Client: The target is a bacterial ABM domain-containing protein: MPENLTVIAHLRAKPGQETALRDALTALVEPTLREPGCIAYDLHVAVDEAGSFHFHEVWRGPDEHAANLQRPHLRAFLAQADDLLDGDIHVNLLRRLAPVT

The starting design is an antibody Fv: VH: QVQLVQSGAEVKKPGASVKVSCRASGYLIMLALSSWVRQAPGQGLEWMGWIDALEGLTDYSQKLQGRVTMTTDTSTNTVYMELRTLQSDDTAVYYCARMPNGPSPFAPPFRRSVWGQGTTVTVSS VL: DVVMTQSPLSLPVTLGQPASISCRSSQSLLDDKGINYLNWFQQGPGQSPRRLIYKASNRSSGVPDRFSGSGSGTDFTLKISRVEAEDVGVYYCMQNFGSRFTFGGGTKVEIK

The predicted pose of the binder on its target:
């Protein structure tokens, strides 16, 4: 049986682009939550850094996560990423070990 | 943290094939252009081809067209390069690397260079 | 395919002095948006290559500011303002303007 996939993504805004990045990332949430196999898609901002954002995502499997990367709303965001981001998008693919129950 | 880790050294006979793996950590291969580059002993760098996992596209050097195949497994975040019909002049160190796209609207801001450690492939009879 | 020609092939340098490497392409690498698709790589002895410069003049992350790239179209230059001992190695230009990328033949930098 395939296990759920946890994804942690970190995105940092260019100086002066903090609000624009926040708005662009926030716009991804509702469309992504409606995708097949999306279990969680939580956007966070760092407590001490207004332009540092994290997604905590849970997908039913790797195929559903790969499909997310091809959705029009995701592709539209990636097309503007060079203007908004300070550096690379950092992504970890994780298998949850706890809690199990 | 961001890295590419390649499979181990291979010794092959002429006519055989080799398949080298390259597993990415810290970024998604679907958000990047992956290239393979080889270097024969004492020689310069030779670009072999690239694969765009997001678009499902490849292109290969003219010299290697027909002998090389690049594939991905997005579930393991891994890129593969297979070179067929090996000859002695295919003896080289084979590198995978995250490469910037050419003219492309999806050129994410890749500011850090990422290369694998290299895989030595020796072709001898 | 686009042919990339580097000069010199060998460049002995004195520590602390500037160095300059030339790269010429057989075709223009400049697109209609003013972007030059020319990259510089460095390979130290026994090491994997690393990218120094992309889009002709942009330093990759972690690359010291003594490295700079310039040029446009068919003629490009990599400069090291003050050569340090760790700069020894082979430098390659590479074009990614076309679908098929090509490297220059390399320039070996060594301390004299």
């Amino acid at each position: 049986m395939p296990e759920n996939l946890t994804v942690i993504a970190h995105l940092r805004a260019k100086p002066g682009q903090e609000t624009a990045l926040r708005d662009a990332l926030t716009a991804l949430v509702e469309p992504t939550l409606r995708e097949p196999g999306c279990i969680a898609y939580d956007l966070h901002v760092a407590v001490d850094e207004a332009g540092s954002f994290h997604f905590h995502e849970v997908w039913r499997g790797p195929d559903e996560h790969a499909a997310n990367l091809q959705r029009p709303h995701l592709r539209a965001f990636l097309a503007q990423a060079d203007d908004l981001l300070d550096g690379d998008i950092h992504v970890n693919l994780l298998r949850r070990l706890a809690p199990v129950t | 943290q961001v890295q590419l880790v390649q499979s181990g050294a291979e010794v092959k006979k002429p006519g055989a094939s080799v398949k080298v793996s390259c597993r990415a950590s810290g970024y998604l291969i679907m958000l990047a252009l992956s290239s393979w580059v080889r270097q024969a002993p004492g020689q310069g760098l030779e670009w072999m081809g690239w694969i765009d996992a997001l678009e499902g596209l490849t292109d290969y050097s003219q010299k290697l067209q027909g002998r090389v195949t690049m594939t991905t497994d997005t579930s393991t975040n891994t890129v593969y390069m297979e070179l067929r019909t090996l000859q002695s002049d295919d003896t080289a160190v084979y590198y995978c690397a995250r490469m910037p796209n050419g003219p492309s609207p999806f050129a994410p801001p890749f500011r850090r260079s990422v290369w694998g450690q290299g895989t030595t492939v020796t072709v001898s009879s | 395919d686009v042919v990339m020609t580097q000069s010199p092939l060998s460049l002995p340098v004195t520590l602390g002095q500037p160095a300059s490497i030339s790269c010429r392409s057989s075709q223009s690498l400049l697109d209609d948006k003013g972007i030059n698709y020319l990259n510089w790589f460095q390979q130290g002895p026994g090491q994997s290559p690393r990218r120094l410069i992309y889009k002709a003049s942009n330093r990759s992350s972690g690359v010291p500011d003594r490295f700079s790239g310039s040029g446009s179209g068919t003629d490009f230059t990599l400069k090291i303002s003050r050569v340090e001992a760790e700069d020894v190695g082979v430098y390659y230009c590479m074009q990614n303007f076309g679908s098929r990328f090509t490297f220059g033949g390399g320039t070996k930098v060594e301390i004299k």

How does it sit?

Consultant: It makes contact through VH, numbered here sequentially along the chain. In CDR-H1, VH Leu28 nestles among target His65, Leu69, Val91 and Leu93, while VH Gly26 hydrogen-bonds to a target strand. CDR-H2 meets the helical surface around target Leu69 and Arg75, and CDR-H3 stretches from target Leu78 to the loop holding Asp88. All structures and binding changes here are computed, not measured.

Client: The first trial is VH Pro105Phe, where the CDR-H3 proline only grazes target Ala79. What happens to binding strength?

Consultant: Predicted strength increases, so we keep it. The phenylalanine makes no lasting contact, but VH Pro108, Arg111 and Arg112 gain contacts with target Ile89, Gly87 and Asp88, respectively. Removing the proline may let the loop settle better.

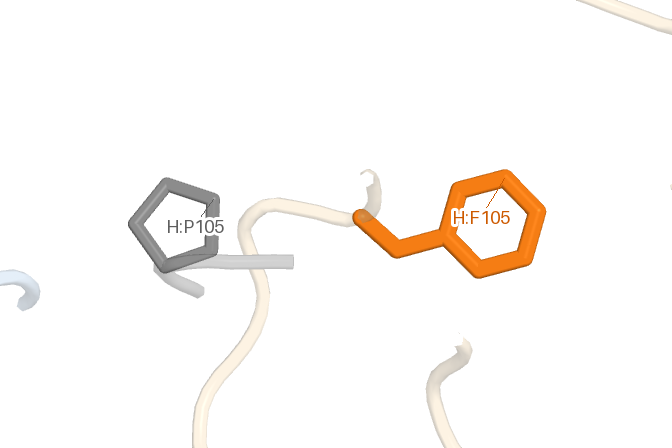
VH Pro105Phe, with old side chain gray and new orange; target residues, blue in close-ups, are too distant to appear. Only one of the repeated predictions is pictured each time, with dashes for its possible hydrogen bonds; only those that persist from model to model count as bonds in the text.

Client: What about VH Gly26Arg + Leu31Val? The glycine bonds backbone to backbone with target Val91, and the leucine rests on target Leu78.

Consultant: Greatly reduced binding is predicted. The arginine keeps that bond and meets target His90, but the shorter valine hardly reaches Leu78, and VH Arg111 loses its salt bridge to target Asp86. Either substitution could be responsible.

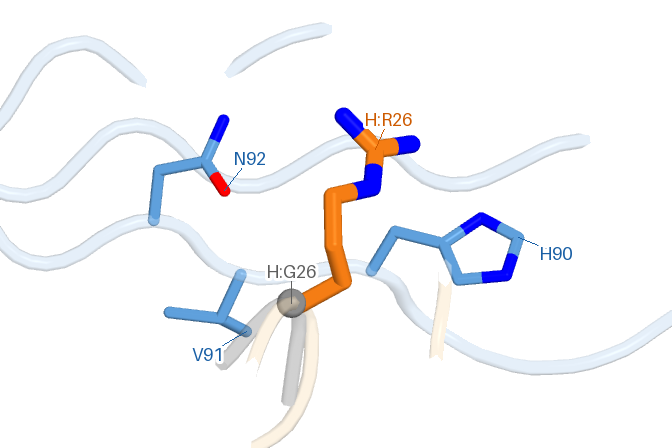
VH Gly26Arg beside target His90, Val91 and Asn92.

Client: Is VH Leu28Asn + Leu54Phe expected to raise affinity? Leu28 fills its mostly hydrophobic patch, and Leu54, in CDR-H2, touches target Leu69 and Gln70.

Consultant: No, a large decrease is expected, and the variant cannot be placed reliably. Polar asparagine plausibly suits that patch poorly, though the substitutions are not separated.

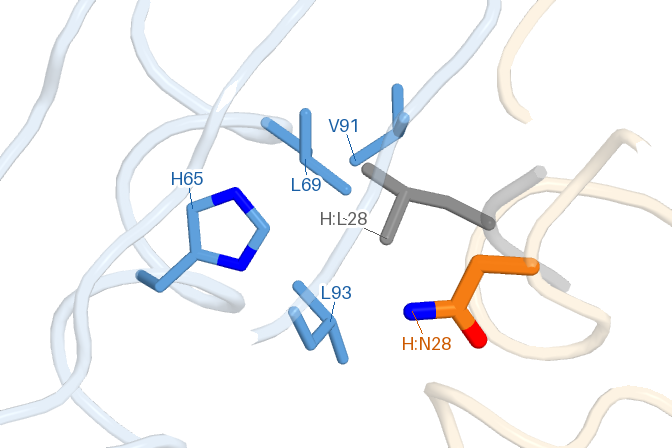
VH Leu28Asn with target His65, Leu69, Val91 and Leu93.

Client: VH Phe106 lies against target Arg75, Leu78 and Ala79. What does Phe106Glu do?

Consultant: Predicted strength is essentially unaffected, and the phenylalanine stays. Glutamate only brushes Leu78 and Ala79, and VH Pro108 leaves target Ile89, so those contacts appear dispensable.

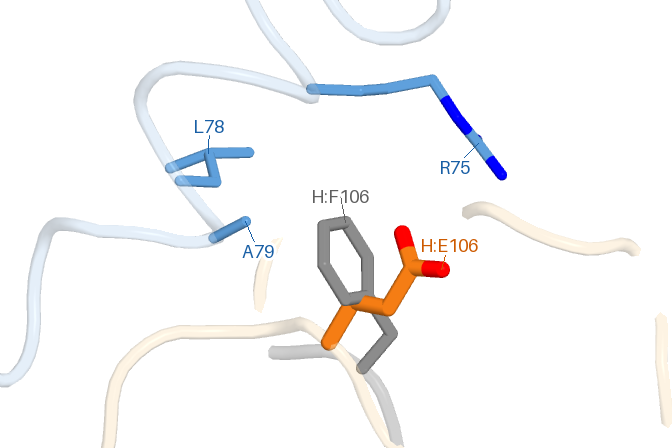
VH Phe106Glu near target Arg75, Leu78 and Ala79.

Client: And VH Arg111Leu? The arginine forms a salt bridge with target Asp86, touches Gly87 and makes a backbone hydrogen bond to Asp88.

Consultant: Much weaker binding is predicted. Leucine just skims Asp88, and VH Phe106 and Pro108 also lose contacts. This acidic target loop probably needs a long, positive partner to anchor CDR-H3.

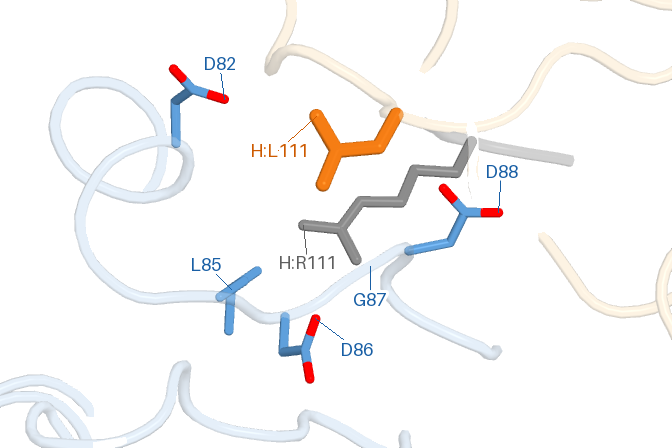
VH Arg111Leu beside target Asp86, Gly87 and Asp88.

Client: VH Pro109 leans on target Asp82. Should Pro109Glu increase affinity?

Consultant: Yes, an increase is expected, and it joins Pro105Phe in the best design so far. Glutamate sits only loosely by target Asp82 and Asp88, both acidic, so the contacts don't explain the gain. A change in loop flexibility is one possibility.

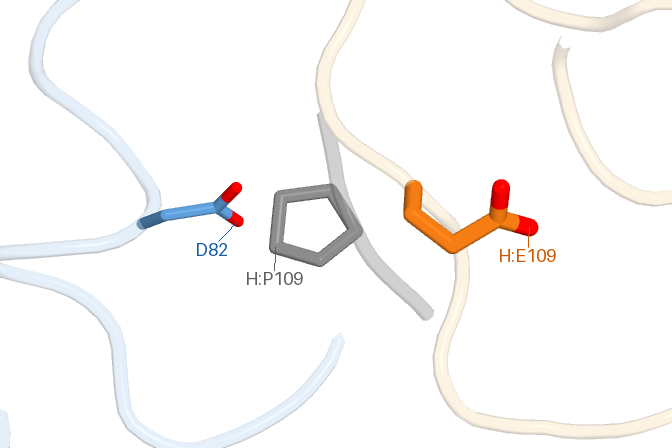
VH Pro109Glu near target Asp82.

Client: How does VH Leu54Tyr + Ala107His affect binding? Here Leu54 touches target Leu69, while Ala107 has no stable partner.

Consultant: Modelled strength increases, and both are carried forward. Tyrosine spreads across target Leu69, Gln70 and Arg75, hydrogen-bonding to the Leu69 backbone and, through a backbone bond, to Gln70. Histidine only grazes target Asp82. A ring with a hydroxyl seems suited to this partly polar surface, but neither substitution can take the credit alone.

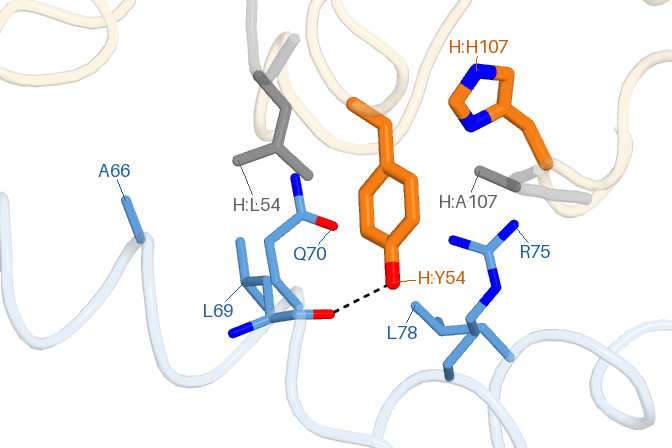
VH Leu54Tyr + Ala107His, with target Leu69, Gln70, Arg75 and Leu78.

Client: VH Tyr27 shares a backbone hydrogen bond with target Val91. What follows from Tyr27Lys?

Consultant: Sharply reduced binding is predicted, with no trustworthy pose. Lysine has the same backbone, so that bond alone doesn't explain it. The ring may hold CDR-H1 in shape against the strand.

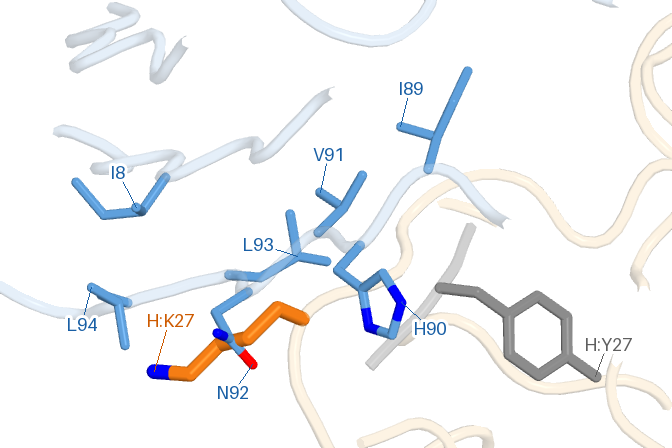
VH Tyr27Lys laid onto the earlier pose, near target His90, Val91 and Asn92.

Client: In the best design so far, VH Glu109 makes a backbone hydrogen bond to target Asp82. Would Glu109Arg raise affinity?

Consultant: No, a decrease is expected, despite the complementary charge. Arginine loses that bond, and VH Pro108 and Phe110 lose contact with target Ala81 and Asp88, although VH Arg111 gains a salt bridge to Asp88. Loop placement may matter more here than charge.

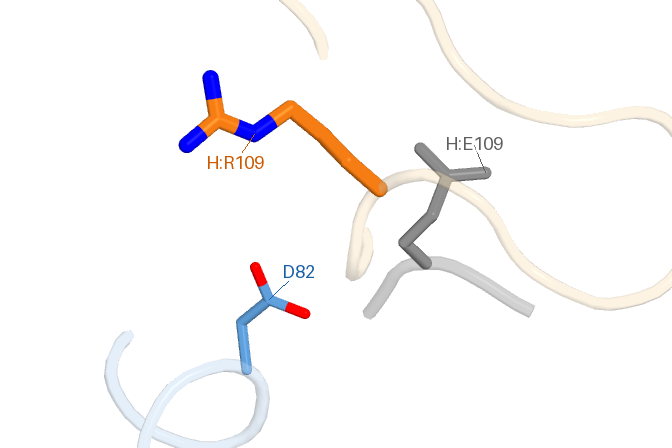
VH Glu109Arg near target Asp82.

Client: What is the impact of VH Gly26Ala, at the backbone bond to target Val91?

Consultant: Predicted strength is about the same, so glycine stays. The bond survives, suggesting there is room for a methyl group but little to gain from it.

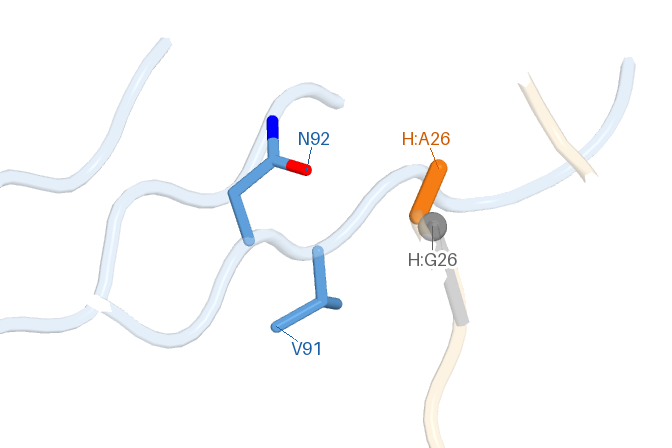
VH Gly26Ala beside target Val91 and Asn92.

Client: And VH Gly26Ser, at that same contact?

Consultant: Essentially unaltered binding is predicted, and glycine again stays. Serine keeps the bond and adds another to target Asn92, which may merely replace a bond to water.

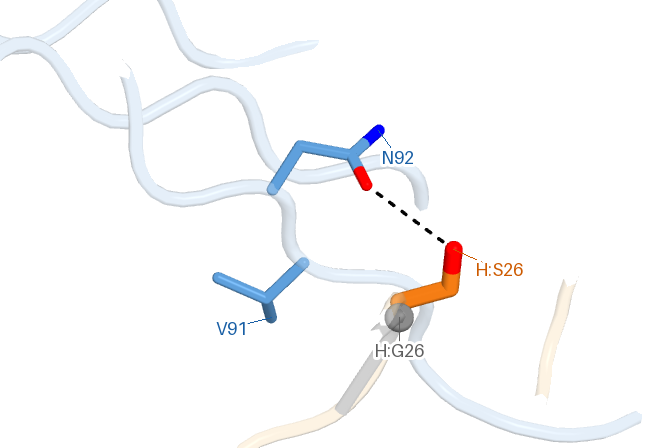
VH Gly26Ser beside target Val91 and Asn92.

Client: VH Glu55 forms a salt bridge with target Arg75. Is Glu55Leu expected to improve affinity?

Consultant: No, a decrease is expected. Leucine finds no lasting contact, so the lost charge pairing is the likely cause.

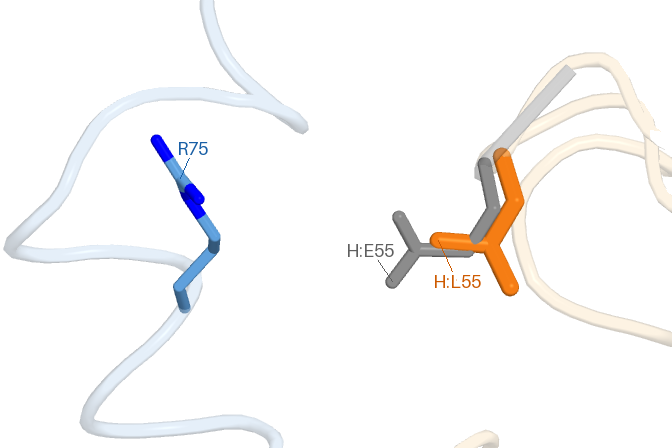
VH Glu55Leu near target Arg75.

Client: What about VH Tyr54Arg + Phe110Asp? The tyrosine covers target Leu69, Gln70 and Arg75, and the phenylalanine rests on target Asp88.

Consultant: Predicted strength decreases. Arginine reaches target Leu78 but gives up Leu69 and sits near positive Arg75, while aspartate faces negative Asp88. VH Tyr27, Arg111 and Arg112 also lose backbone hydrogen bonds. Repulsion at either site could contribute.

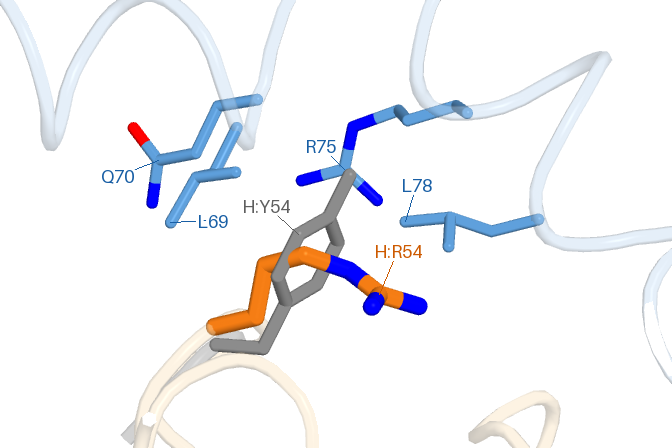
VH Tyr54Arg with target Leu69, Gln70, Arg75 and Leu78.

Client: How does VH Glu109Thr fare, at the backbone bond to target Asp82?

Consultant: Binding is modelled as about unchanged, so glutamate remains. Threonine preserves that bond and adds another to Asp82. A negative charge therefore seems unnecessary here.

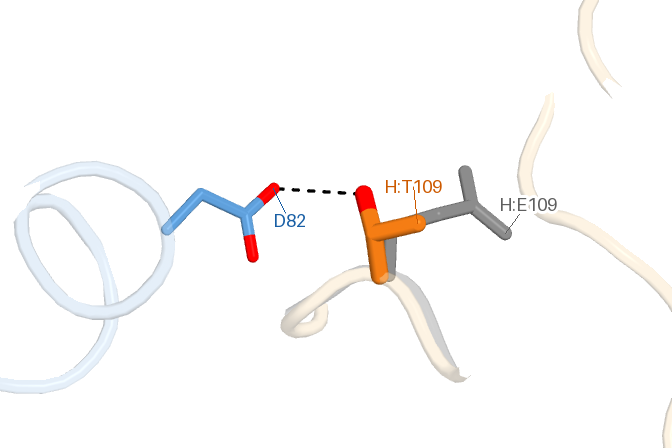
VH Glu109Thr beside target Asp82.

Client: Would VH Tyr27Lys + Pro108Ser increase affinity? Tyr27 bonds to target Val91, and Pro108 now sits against target Leu78 and Ala81.

Consultant: No, a large decrease is expected, without a reliable pose. Tyr27Lys does that by itself, so this says little about the serine.

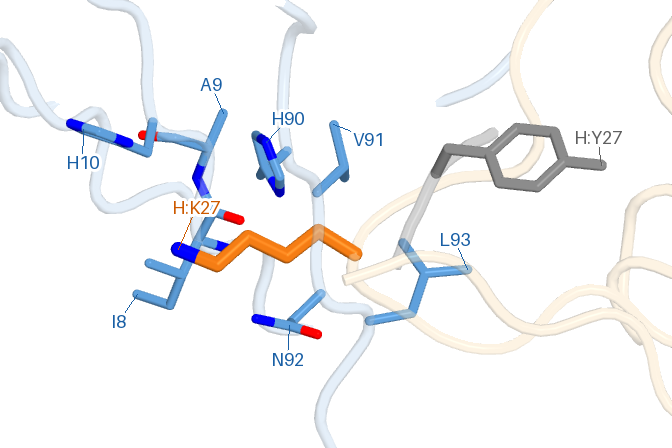
VH Tyr27Lys laid onto the earlier pose, near target His90, Val91, Asn92 and Leu93.

Client: Which design is best overall?

Consultant: The one carrying VH Leu54Tyr + Pro105Phe + Ala107His + Pro109Glu. It is predicted to bind far better than the start, with a confidently modelled interface: VH: QVQLVQSGAEVKKPGASVKVSCRASGYLIMLALSSWVRQAPGQGLEWMGWIDAYEGLTDYSQKLQGRVTMTTDTSTNTVYMELRTLQSDDTAVYYCARMPNGPSFFHPEFRRSVWGQGTTVTVSS VL: DVVMTQSPLSLPVTLGQPASISCRSSQSLLDDKGINYLNWFQQGPGQSPRRLIYKASNRSSGVPDRFSGSGSGTDFTLKISRVEAEDVGVYYCMQNFGSRFTFGGGTKVEIK

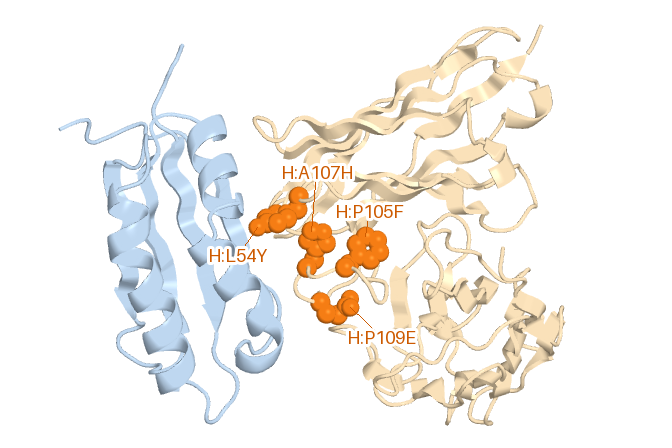
The final complex, target pale blue and binder pale orange, with substituted side chains as orange spheres.

Client: So what does this target want from a binder?

Consultant: The predictions favor complementary charges: VH Glu55 for target Arg75, and VH Arg111 for the acidic loop around target Asp86. Along the target strand at Val91, they favor backbone pairing with tyrosine at VH 27, and accept glycine, alanine or serine at VH 26. Leucines at VH 28 and 31, covering hydrophobic surface, and tyrosine at VH 54 look worth keeping, though that evidence comes from paired substitutions.

In CDR-H3, they favor phenylalanine over proline at VH 105 and glutamate or threonine at VH 109, while VH 106 tolerates losing its ring. They argue against lysine at VH 27, arginine at VH 109, leucine in place of either charged anchor and, less certainly, like charges facing target Arg75 or Asp88.